Q: What are the target and the starting design, and how do they sit together?

A: The target is a carrier domain-containing protein from Streptomyces, possibly just one domain of it, and the binder is an antibody Fv.

Target: MDTPQAAHDRDIAWRIGRQVRSLLAVPDALTDDELAWADLFDHGLTSKEALVLVAWLKDEFGVNVQPRVVWGDPYVAALTELVASGGNGR

Starting design: VH: EVQLVQSGAEVKKPGESLRISCKGSGYTFTSYWIEWVRQMPGKGLEWMGDIYPRVSYTNYSPSFQGHVTISADKSISTAYLQWSSLKASDTAMYYCARNKSPGFPKDLYWGQGTLVTVSS VL: DIVMTQTPLSLPVTPGEPASISCKSSQSLLDVGGYVDLLTWYLQKPGQSPQLLIYWASKRASGVPDRFSGSGSGTDFTLKISRVEAEDVGVYYCQNRKLRSSTFGQGTKLEIK

Modelled complex:
Amino acid sequence: MDTPQAAHDRDIAWRIGRQVRSLLAVPDALTDDELAWADLFDHGLTSKEALVLVAWLKDEFGVNVQPRVVWGDPYVAALTELVASGGNGR
Amino acid sequence: EVQLVQSGAEVKKPGESLRISCKGSGYTFTSYWIEWVRQMPGKGLEWMGDIYPRVSYTNYSPSFQGHVTISADKSISTAYLQWSSLKASDTAMYYCARNKSPGFPKDLYWGQGTLVTVSS
Amino acid sequence: DIVMTQTPLSLPVTPGEPASISCKSSQSLLDVGGYVDLLTWYLQKPGQSPQLLIYWASKRASGVPDRFSGSGSGTDFTLKISRVEAEDVGVYYCQNRKLRSSTFGQGTKLEIK
């Protein structure tokens, strides 16, 4: 992908995906495109992990995400979109 | 066996209220989104909105925001679509569909539809 | 909202011949991470609920015959039927699933000549 914005967005997605793999029980065989839309509740997302993930997003990207947003959109792809948009809520 | 069973056909007058239902069985109801789709007579499909029953999180198409209410009762595995005041233009077939993930609709399953007729 | 435009709207086909349906979106359907195009195809046979044919622009849903294929990326997508059969009659819809608020194309009615 050639634009600076597209490269930046791919980097965001990759970093969130890596953190999710570290935090939750994601099978090694699950590819990044499958993980992007995987329901994280199936991989052990709890309220504790949601708080950890929200804190990490703030530290890593400077974006304030409410835990409720993670509950409503428990997907790496949704978090990527939120971070890429600067944290504007839905 | 996965099933989505929708409530029966309705014949109503303008100004009346209505709630139609979509009951899921054969799967974990709270783990799937329920989406609502309208099809006006002789017309195409229109996405109306959805609900994630686990947390009662809803989204609405801008065209339907404020015109319908989407809700769910987890205790009976049922999603609802309701109007407080029907219009003749609400005459349509209404489908519910189950979906695990908005961007990954591999496990998408449709209900049989509910025909709503609104006429004087 | 992302506008989805299908062409043609009516598609008469001789049995055994190929068919092709175009779907164009007003914005890119590639997800923000760049992994997949969030474009889905459906068939609604006469008197039936819609059924899923293709997801992620090119992935066939379970049970869908391999004569159906999807292609394209970004804003331009195509559904192809390599050899149309009588049972393929119905209305074909593309759908954007990129946003919480998704949208359908107008539909393409496939008919046997």

Numbering is sequential along each chain. Binder residues are marked VH or VL, and all others are the target's. The structures, and every verdict on binding, come from computation rather than measurement.

VH Phe104, VL Leu38 and VL Asp31 gather around Trp37, while VH Trp33 and VH Pro102 meet Tyr75. VH Lys100 forms salt bridges with Asp39 and Asp42. The second VH loop lies along Phe41, Trp71 and Gly72, and VL covers an acidic stretch from Asp32 to Glu34.

Q: With that as the baseline, what comes of isoleucine in place of VH Val55 and arginine in place of VL Lys98?

A: The variant is a better predicted binder and becomes the baseline. Isoleucine keeps valine's contact with Trp71. The arginine forms a salt bridge with Glu81, where lysine had no steady partner, so its longer reach may help, though the edits are not tested separately.

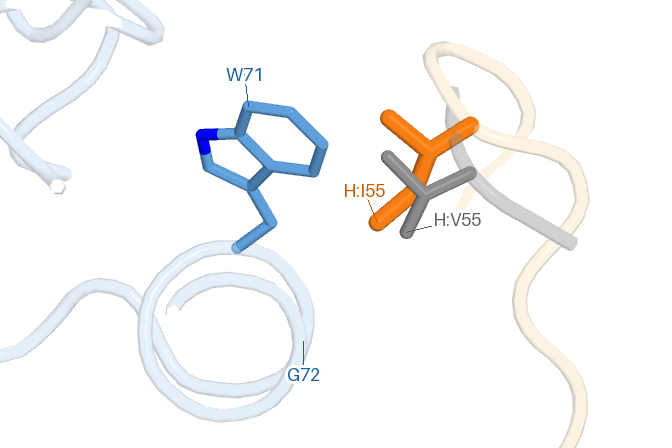
Isoleucine in place of VH Val55 near Trp71 and Gly72, with the old side chain gray, the new one orange and target residues blue. Dashes in these pictures mark polar contacts in a single prediction; the discussion ignores those that don't recur across predictions.

Q: What about glycine in place of both VH Ser101 and VH Pro102, with threonine in place of VL Gly33?

A: It is a far poorer predicted binder, with no reliable pose. The serine hydrogen-bonded to the backbone of Trp37, and both VH residues lay against Tyr75. Adjacent glycines may loosen that loop, while threonine adds bulk where VL Gly33 grazed the target.

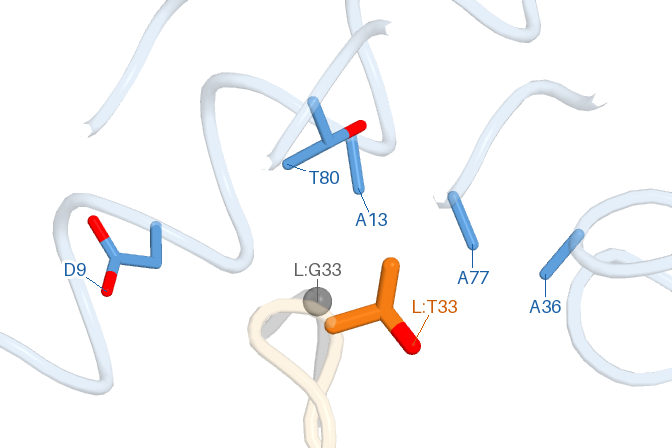
Threonine in place of VL Gly33, with Asp9, Ala13 and Thr80.

Q: And tyrosine in place of VH Gly103, with asparagine in place of VL Trp56?

A: This too is a far poorer predicted binder, and its placement is uncertain. The glycine only brushed Trp37 and may leave little room for a ring. Asparagine gives up the broad surface that tryptophan laid against Asp33 and Glu34.

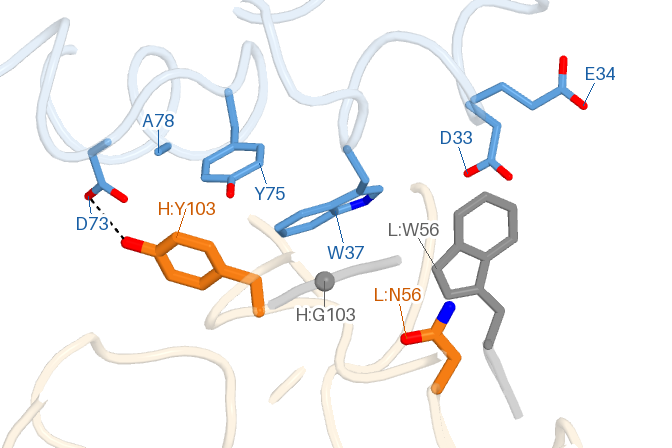
Tyrosine in place of VH Gly103 and asparagine in place of VL Trp56, with Asp33, Glu34 and Trp37.

Q: How does alanine in place of VH Ser101 fare with proline in place of VL Leu38?

A: The pair makes a much poorer predicted binder, without a dependable pose. Alanine cannot supply serine's hydrogen bond, but it is the milder edit. Proline removes the leucine resting on Trp37 and constrains the backbone, making it the likelier cause.

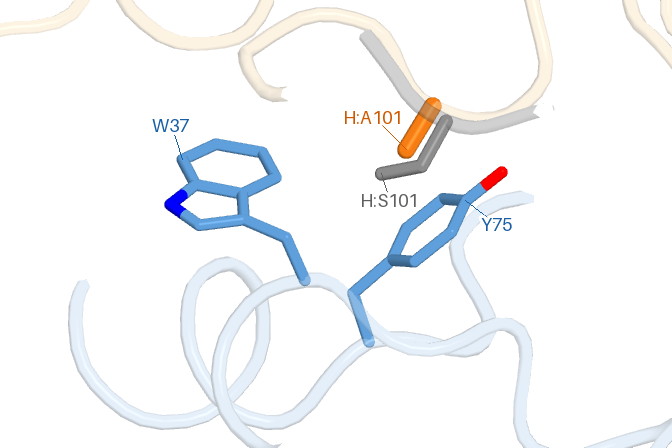
Alanine in place of VH Ser101, with Trp37 and Tyr75.

Q: What about aspartate in place of VL Gly33 and lysine in place of VL Trp56?

A: The result is a far poorer predicted binder that cannot be placed with confidence. Aspartate brings negative charge near Asp9. Lysine might seem to suit Asp33 and Glu34, but it lacks the flat ring that rested on them.

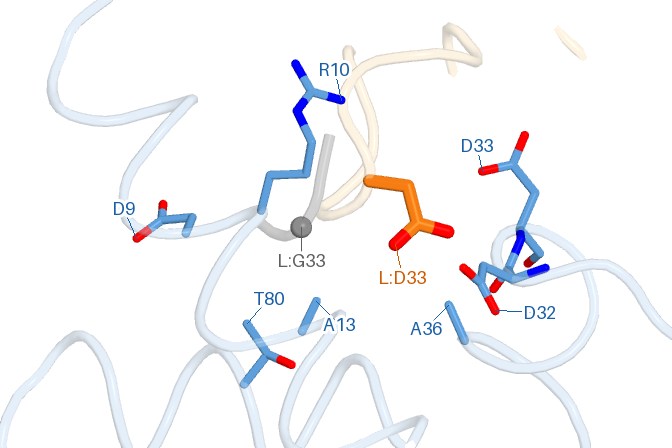
Aspartate in place of VL Gly33, with Asp9, Arg10 and Ala13.

Q: And leucine in place of VL Trp56, with glutamine in place of VL Arg98?

A: That is a poorer predicted binder. Neither new residue holds a steady contact, so the packing on Asp33 and Glu34 and the salt bridge to Glu81 both go. Gains elsewhere, such as VL Leu99 touching Glu81, apparently do not compensate.

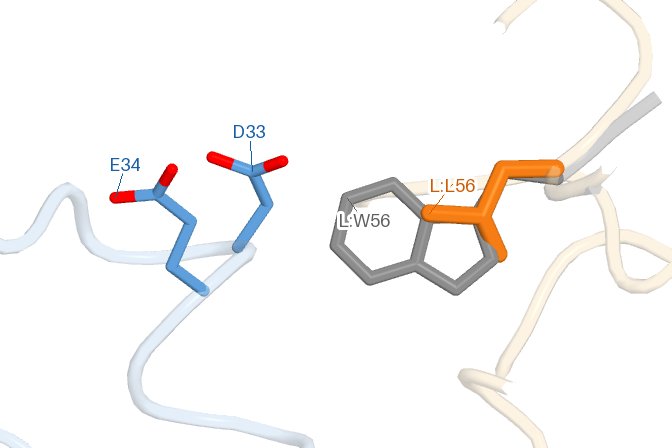
Leucine in place of VL Trp56, with Asp33 and Glu34.

Q: What happens with lysine in place of VH Ile55, leucine in place of VH Tyr57 and tyrosine in place of VH Gly103?

A: They give a much poorer predicted binder with no trustworthy pose. Lysine puts a charge where isoleucine met Trp71. Leucine lacks the ring and hydroxyl that engaged Gly72 and Arg90, and the new tyrosine may crowd Trp37.

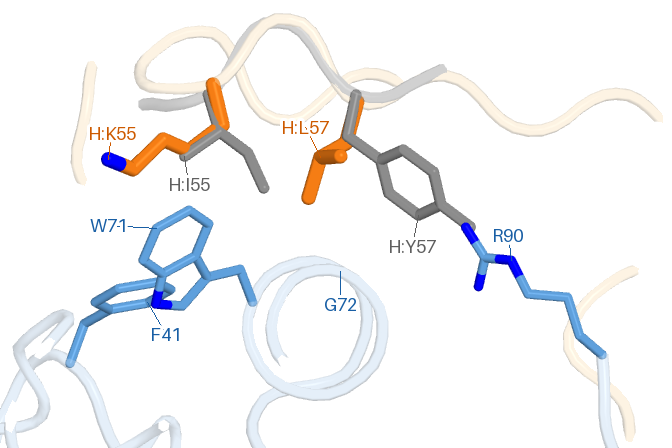
Leucine in place of VH Tyr57 and lysine in place of VH Ile55, laid onto the earlier design's pose, with Trp71, Gly72 and Arg90.

Q: How about leucine in place of VH Ile55, phenylalanine in place of VL Tyr35 and asparagine in place of VL Leu99?

A: This is a far poorer predicted binder, its pose unresolved. The first two edits are conservative, at residues touching Trp71 and the patch around Ala36 respectively. Asparagine makes a hydrophobic contact with Trp37 and Ala78 polar, which may cost more.

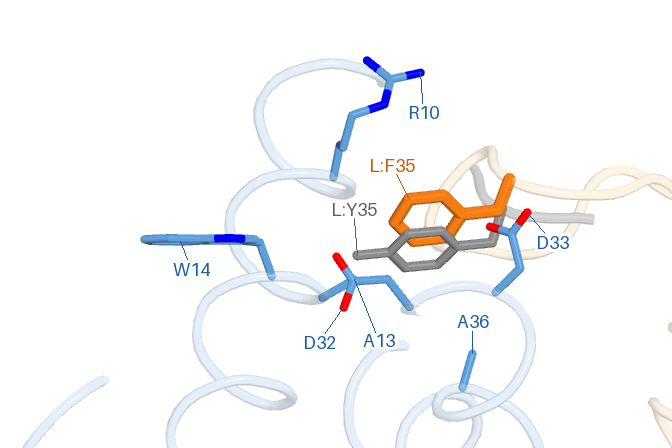
Phenylalanine in place of VL Tyr35, with Ala13, Asp32, Asp33 and Ala36.

Q: And asparagine in place of VH Gly103, with serine in place of VL Gly33?

A: Again the variant is a far poorer predicted binder, lacking a credible pose. Both glycines only skimmed the target, near Trp37 and Ala13 respectively. At least one may be needed for its small size or backbone freedom.

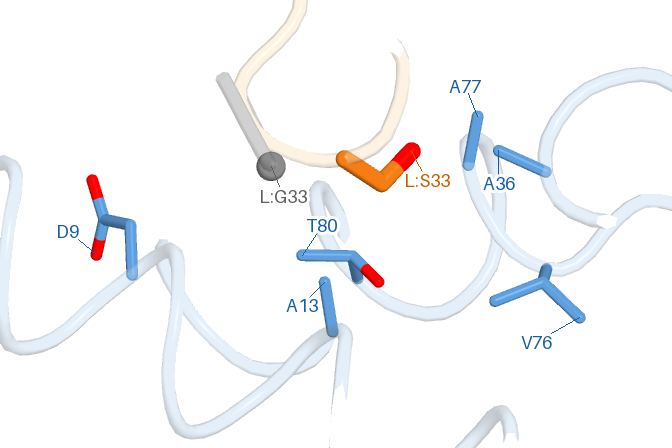
Serine in place of VL Gly33, with Asp9, Ala13 and Thr80.

Q: What of serine in place of VL Val32 and proline in place of VL Val36?

A: Together they make a much poorer predicted binder, with no clear placement. VL Val32 lay against Asp9 and Glu81, and VL Val36 against Asp33. Serine offers less packing surface and proline restricts the loop, but their effects cannot be separated here.

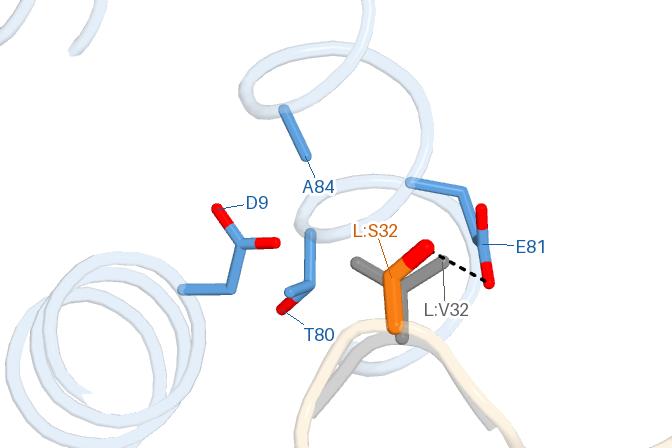
Serine in place of VL Val32, with Asp9, Thr80 and Glu81.

Q: What about arginine in place of VH Tyr52 and tyrosine in place of VL Arg100?

A: This variant is a better predicted binder and takes over as the baseline. At VH 52, the hydrogen bond to Asp39 becomes a salt bridge, the Phe41 contact stays, and a hydrogen bond to Tyr75 appears. VL Tyr100 trades a salt bridge with Asp73 for a hydrogen bond and rests on Arg90, probably relieving repulsion between the arginines.

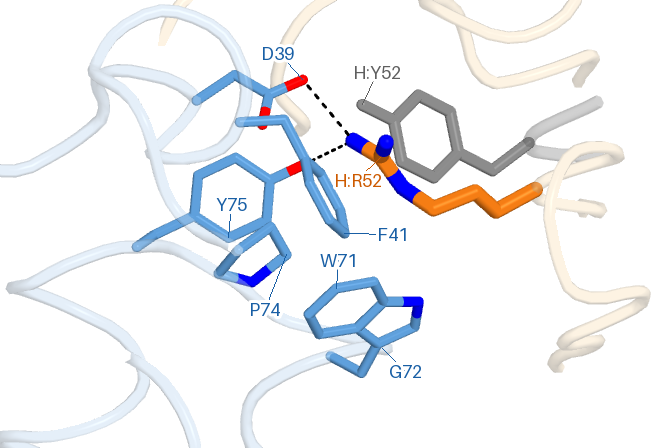
Arginine in place of VH Tyr52, with Asp39, Phe41 and Tyr75.

Q: And tyrosine in place of both VH Trp33 and VL Leu38, with isoleucine in place of VL Leu99?

A: It is a far poorer predicted binder. VH 33 loses its hydrogen bond to Tyr75. VL Tyr38 gains one to Trp37, but VL Asp31 loses its own, suggesting an exchange with little gain. The isoleucine keeps Trp37 while trading Ala78 for Asp73.

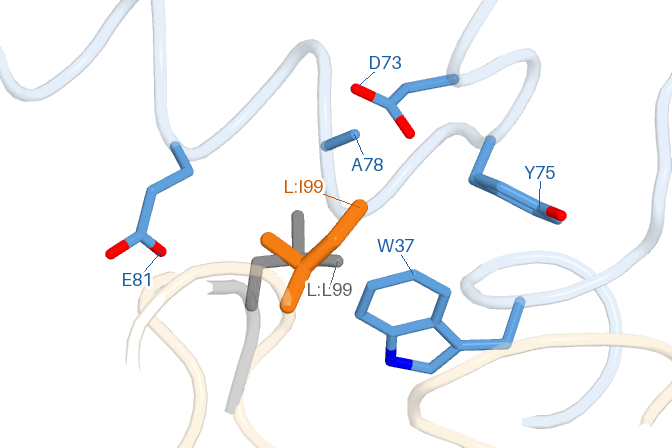
Isoleucine in place of VL Leu99, with Trp37, Asp73 and Ala78.

Q: How do tryptophan in place of VL Tyr35 and proline in place of VL Val36 fare?

A: The variant is about as good a predicted binder as the baseline, which stays. Tryptophan leaves Asp32 and Asp33 but reaches Val76, Ala77 and Thr80, and proline keeps valine's contact with Asp33. Meanwhile VH Arg54 takes over the Asp39 salt bridge from VH Arg52, and VH Ile55 loses Trp71. Gains and losses may cancel.

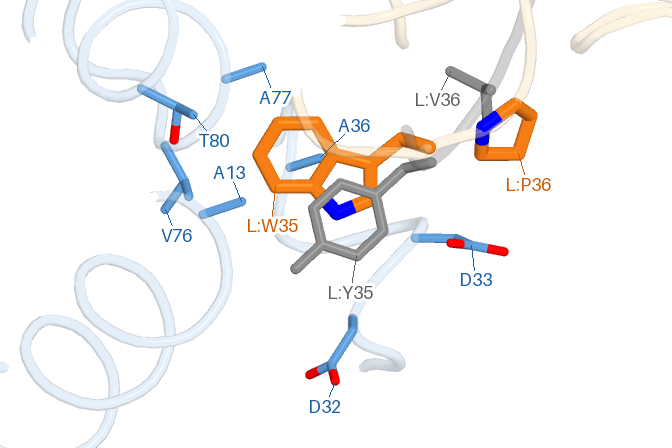
Tryptophan in place of VL Tyr35 and proline in place of VL Val36, with Asp33, Val76, Ala77 and Thr80.

Q: What about alanine in place of VH Ser101, tryptophan in place of VL Tyr35 and histidine in place of VL Tyr100?

A: These yield a better predicted binder, the new baseline. Here tryptophan keeps all of tyrosine's contacts and adds Val76, Ala77 and Thr80. Alanine gives up serine's hydrogen bond but nestles against Trp37 and Tyr75. Histidine retains the Asp73 hydrogen bond and Arg90 contact, and also packs against Asp73. Fuller packing is a plausible cause, though no single edit can claim it.

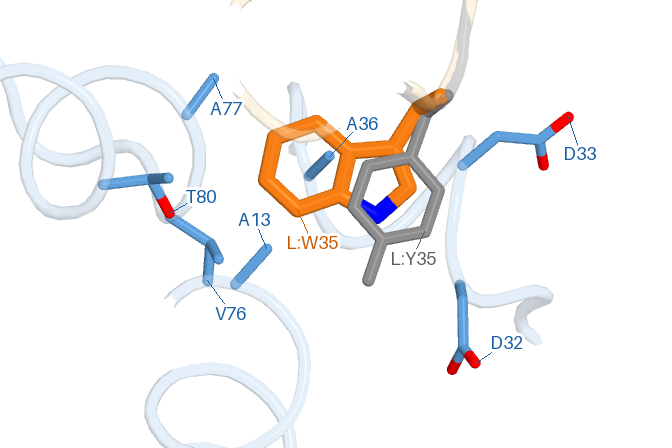
Tryptophan in place of VL Tyr35, with Ala13, Ala36, Val76, Ala77 and Thr80.

Q: And serine in place of VH Ala101, with valine in place of VL Leu99?

A: That makes a poorer predicted binder. Serine regains its hydrogen bond to the Trp37 backbone but loses alanine's packing on that residue. The shorter valine keeps Trp37 and no longer reaches Ala78 or Glu81. Reduced packing may outweigh the restored bond.

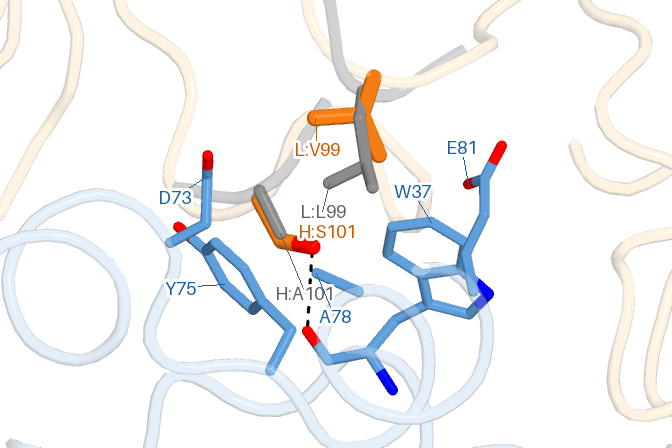
Valine in place of VL Leu99 and serine in place of VH Ala101, with Trp37, Tyr75, Ala78 and Glu81.

Q: What comes of isoleucine in place of VH Ala101 and phenylalanine in place of VH Gly103?

A: The outcome is a far poorer predicted binder. Phenylalanine reaches Trp37, Tyr75 and Ala77, well beyond glycine's light touch, yet isoleucine loses Trp37 and VL Asp31 loses its hydrogen bond there. The added bulk seems to disturb the fit.

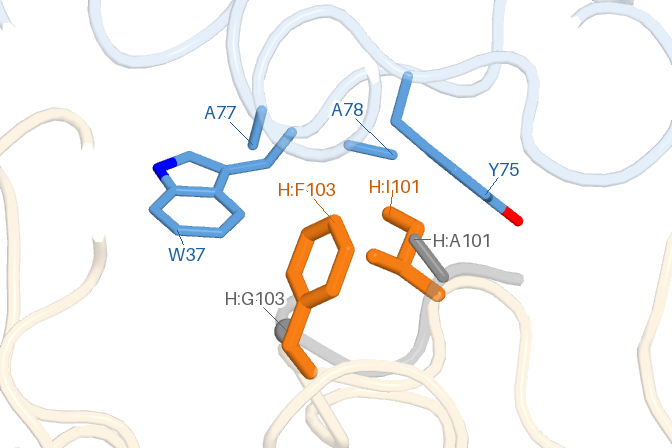
Phenylalanine in place of VH Gly103 and isoleucine in place of VH Ala101, with Trp37, Tyr75 and Ala77.

Q: And leucine in place of VH Ala101, with threonine in place of VL Leu99?

A: This is a much poorer predicted binder. Leucine adds contact with Asp39, but VH Trp33 and VH Arg52 lose their hydrogen bonds to Tyr75, perhaps through crowding. Threonine hydrogen-bonds to Glu81 while giving up the packing on Trp37 and Ala78.

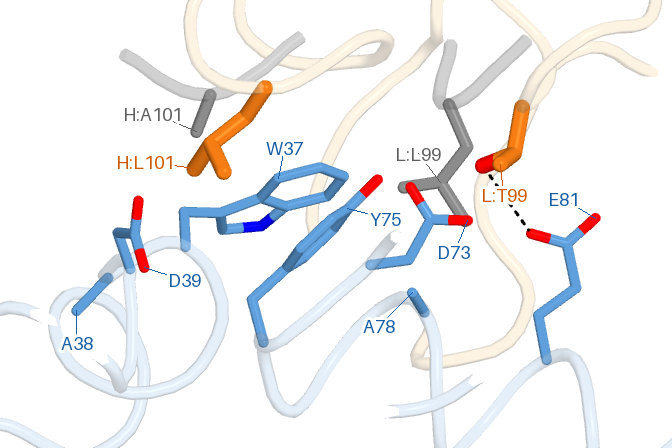
Threonine in place of VL Leu99 and leucine in place of VH Ala101, with Trp37, Tyr75 and Glu81.

Q: What about leucine in place of VH Phe104, proline in place of VL Val36 and valine in place of VL Leu99?

A: It is a poorer predicted binder. Leucine still meets Trp37, though without a ring, and valine keeps Trp37 and Ala78 but loses Glu81. Proline and VL Trp56 both lose touch with Asp33. Several small packing losses may add up.

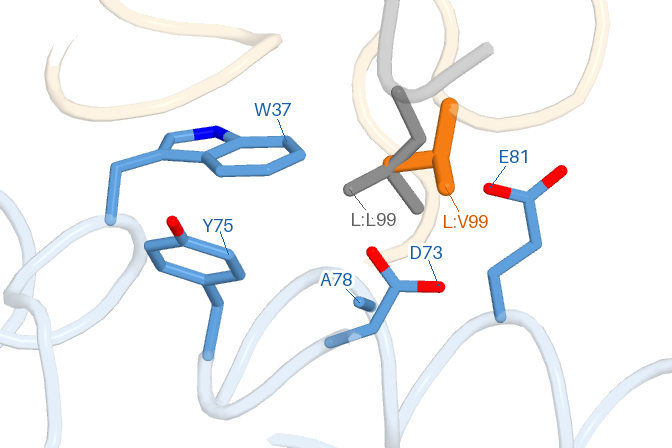
Valine in place of VL Leu99, with Trp37, Ala78 and Glu81.

Q: Which design comes out best overall?

A: The one carrying VH Arg52, VH Ile55, VH Ala101, VL Trp35, VL Arg98 and VL His100. It is a far better predicted binder than the start, with a confidently modelled interface, although VL Arg98 shows no steady salt bridge in it.

Final design: VH: EVQLVQSGAEVKKPGESLRISCKGSGYTFTSYWIEWVRQMPGKGLEWMGDIRPRISYTNYSPSFQGHVTISADKSISTAYLQWSSLKASDTAMYYCARNKAPGFPKDLYWGQGTLVTVSS VL: DIVMTQTPLSLPVTPGEPASISCKSSQSLLDVGGWVDLLTWYLQKPGQSPQLLIYWASKRASGVPDRFSGSGSGTDFTLKISRVEAEDVGVYYCQNRRLHSSTFGQGTKLEIK

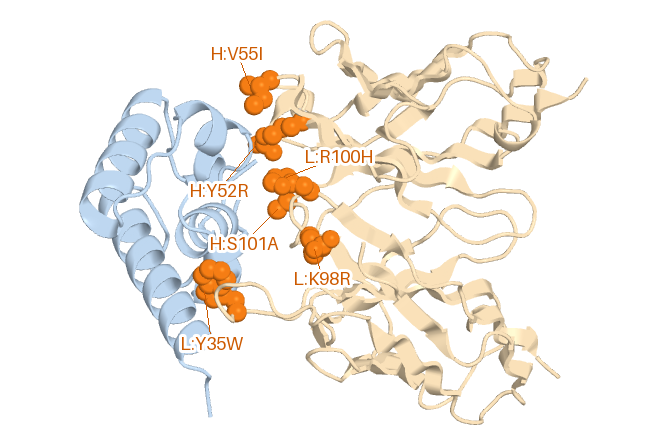
The whole final complex, with the target pale blue, the binder pale orange and side chains that differ from the start as orange spheres.

Q: So what does this target want from a binder?

A: The predictions favor a close fit around Trp37 and Tyr75. That means hydrophobic packing from VH Pro102, VH Phe104, VL Leu38 and VL Leu99, a small residue at VH 101, and hydrogen bonds from VH Trp33 and VL Asp31. They also favor positive charge at VH 52 and VH 100 facing Asp39 and Asp42, a neutral hydrogen-bonding ring at VL 100 between Asp73 and Arg90, and broad aromatic side chains at VL 35 and VL 56.

Since the edits all come in groups, the cautions are inferences. The predictions argue against replacing VH Gly103 or VL Gly33, putting bulk at VH 101, shrinking VL Trp56, or making VL Leu99 shorter or polar.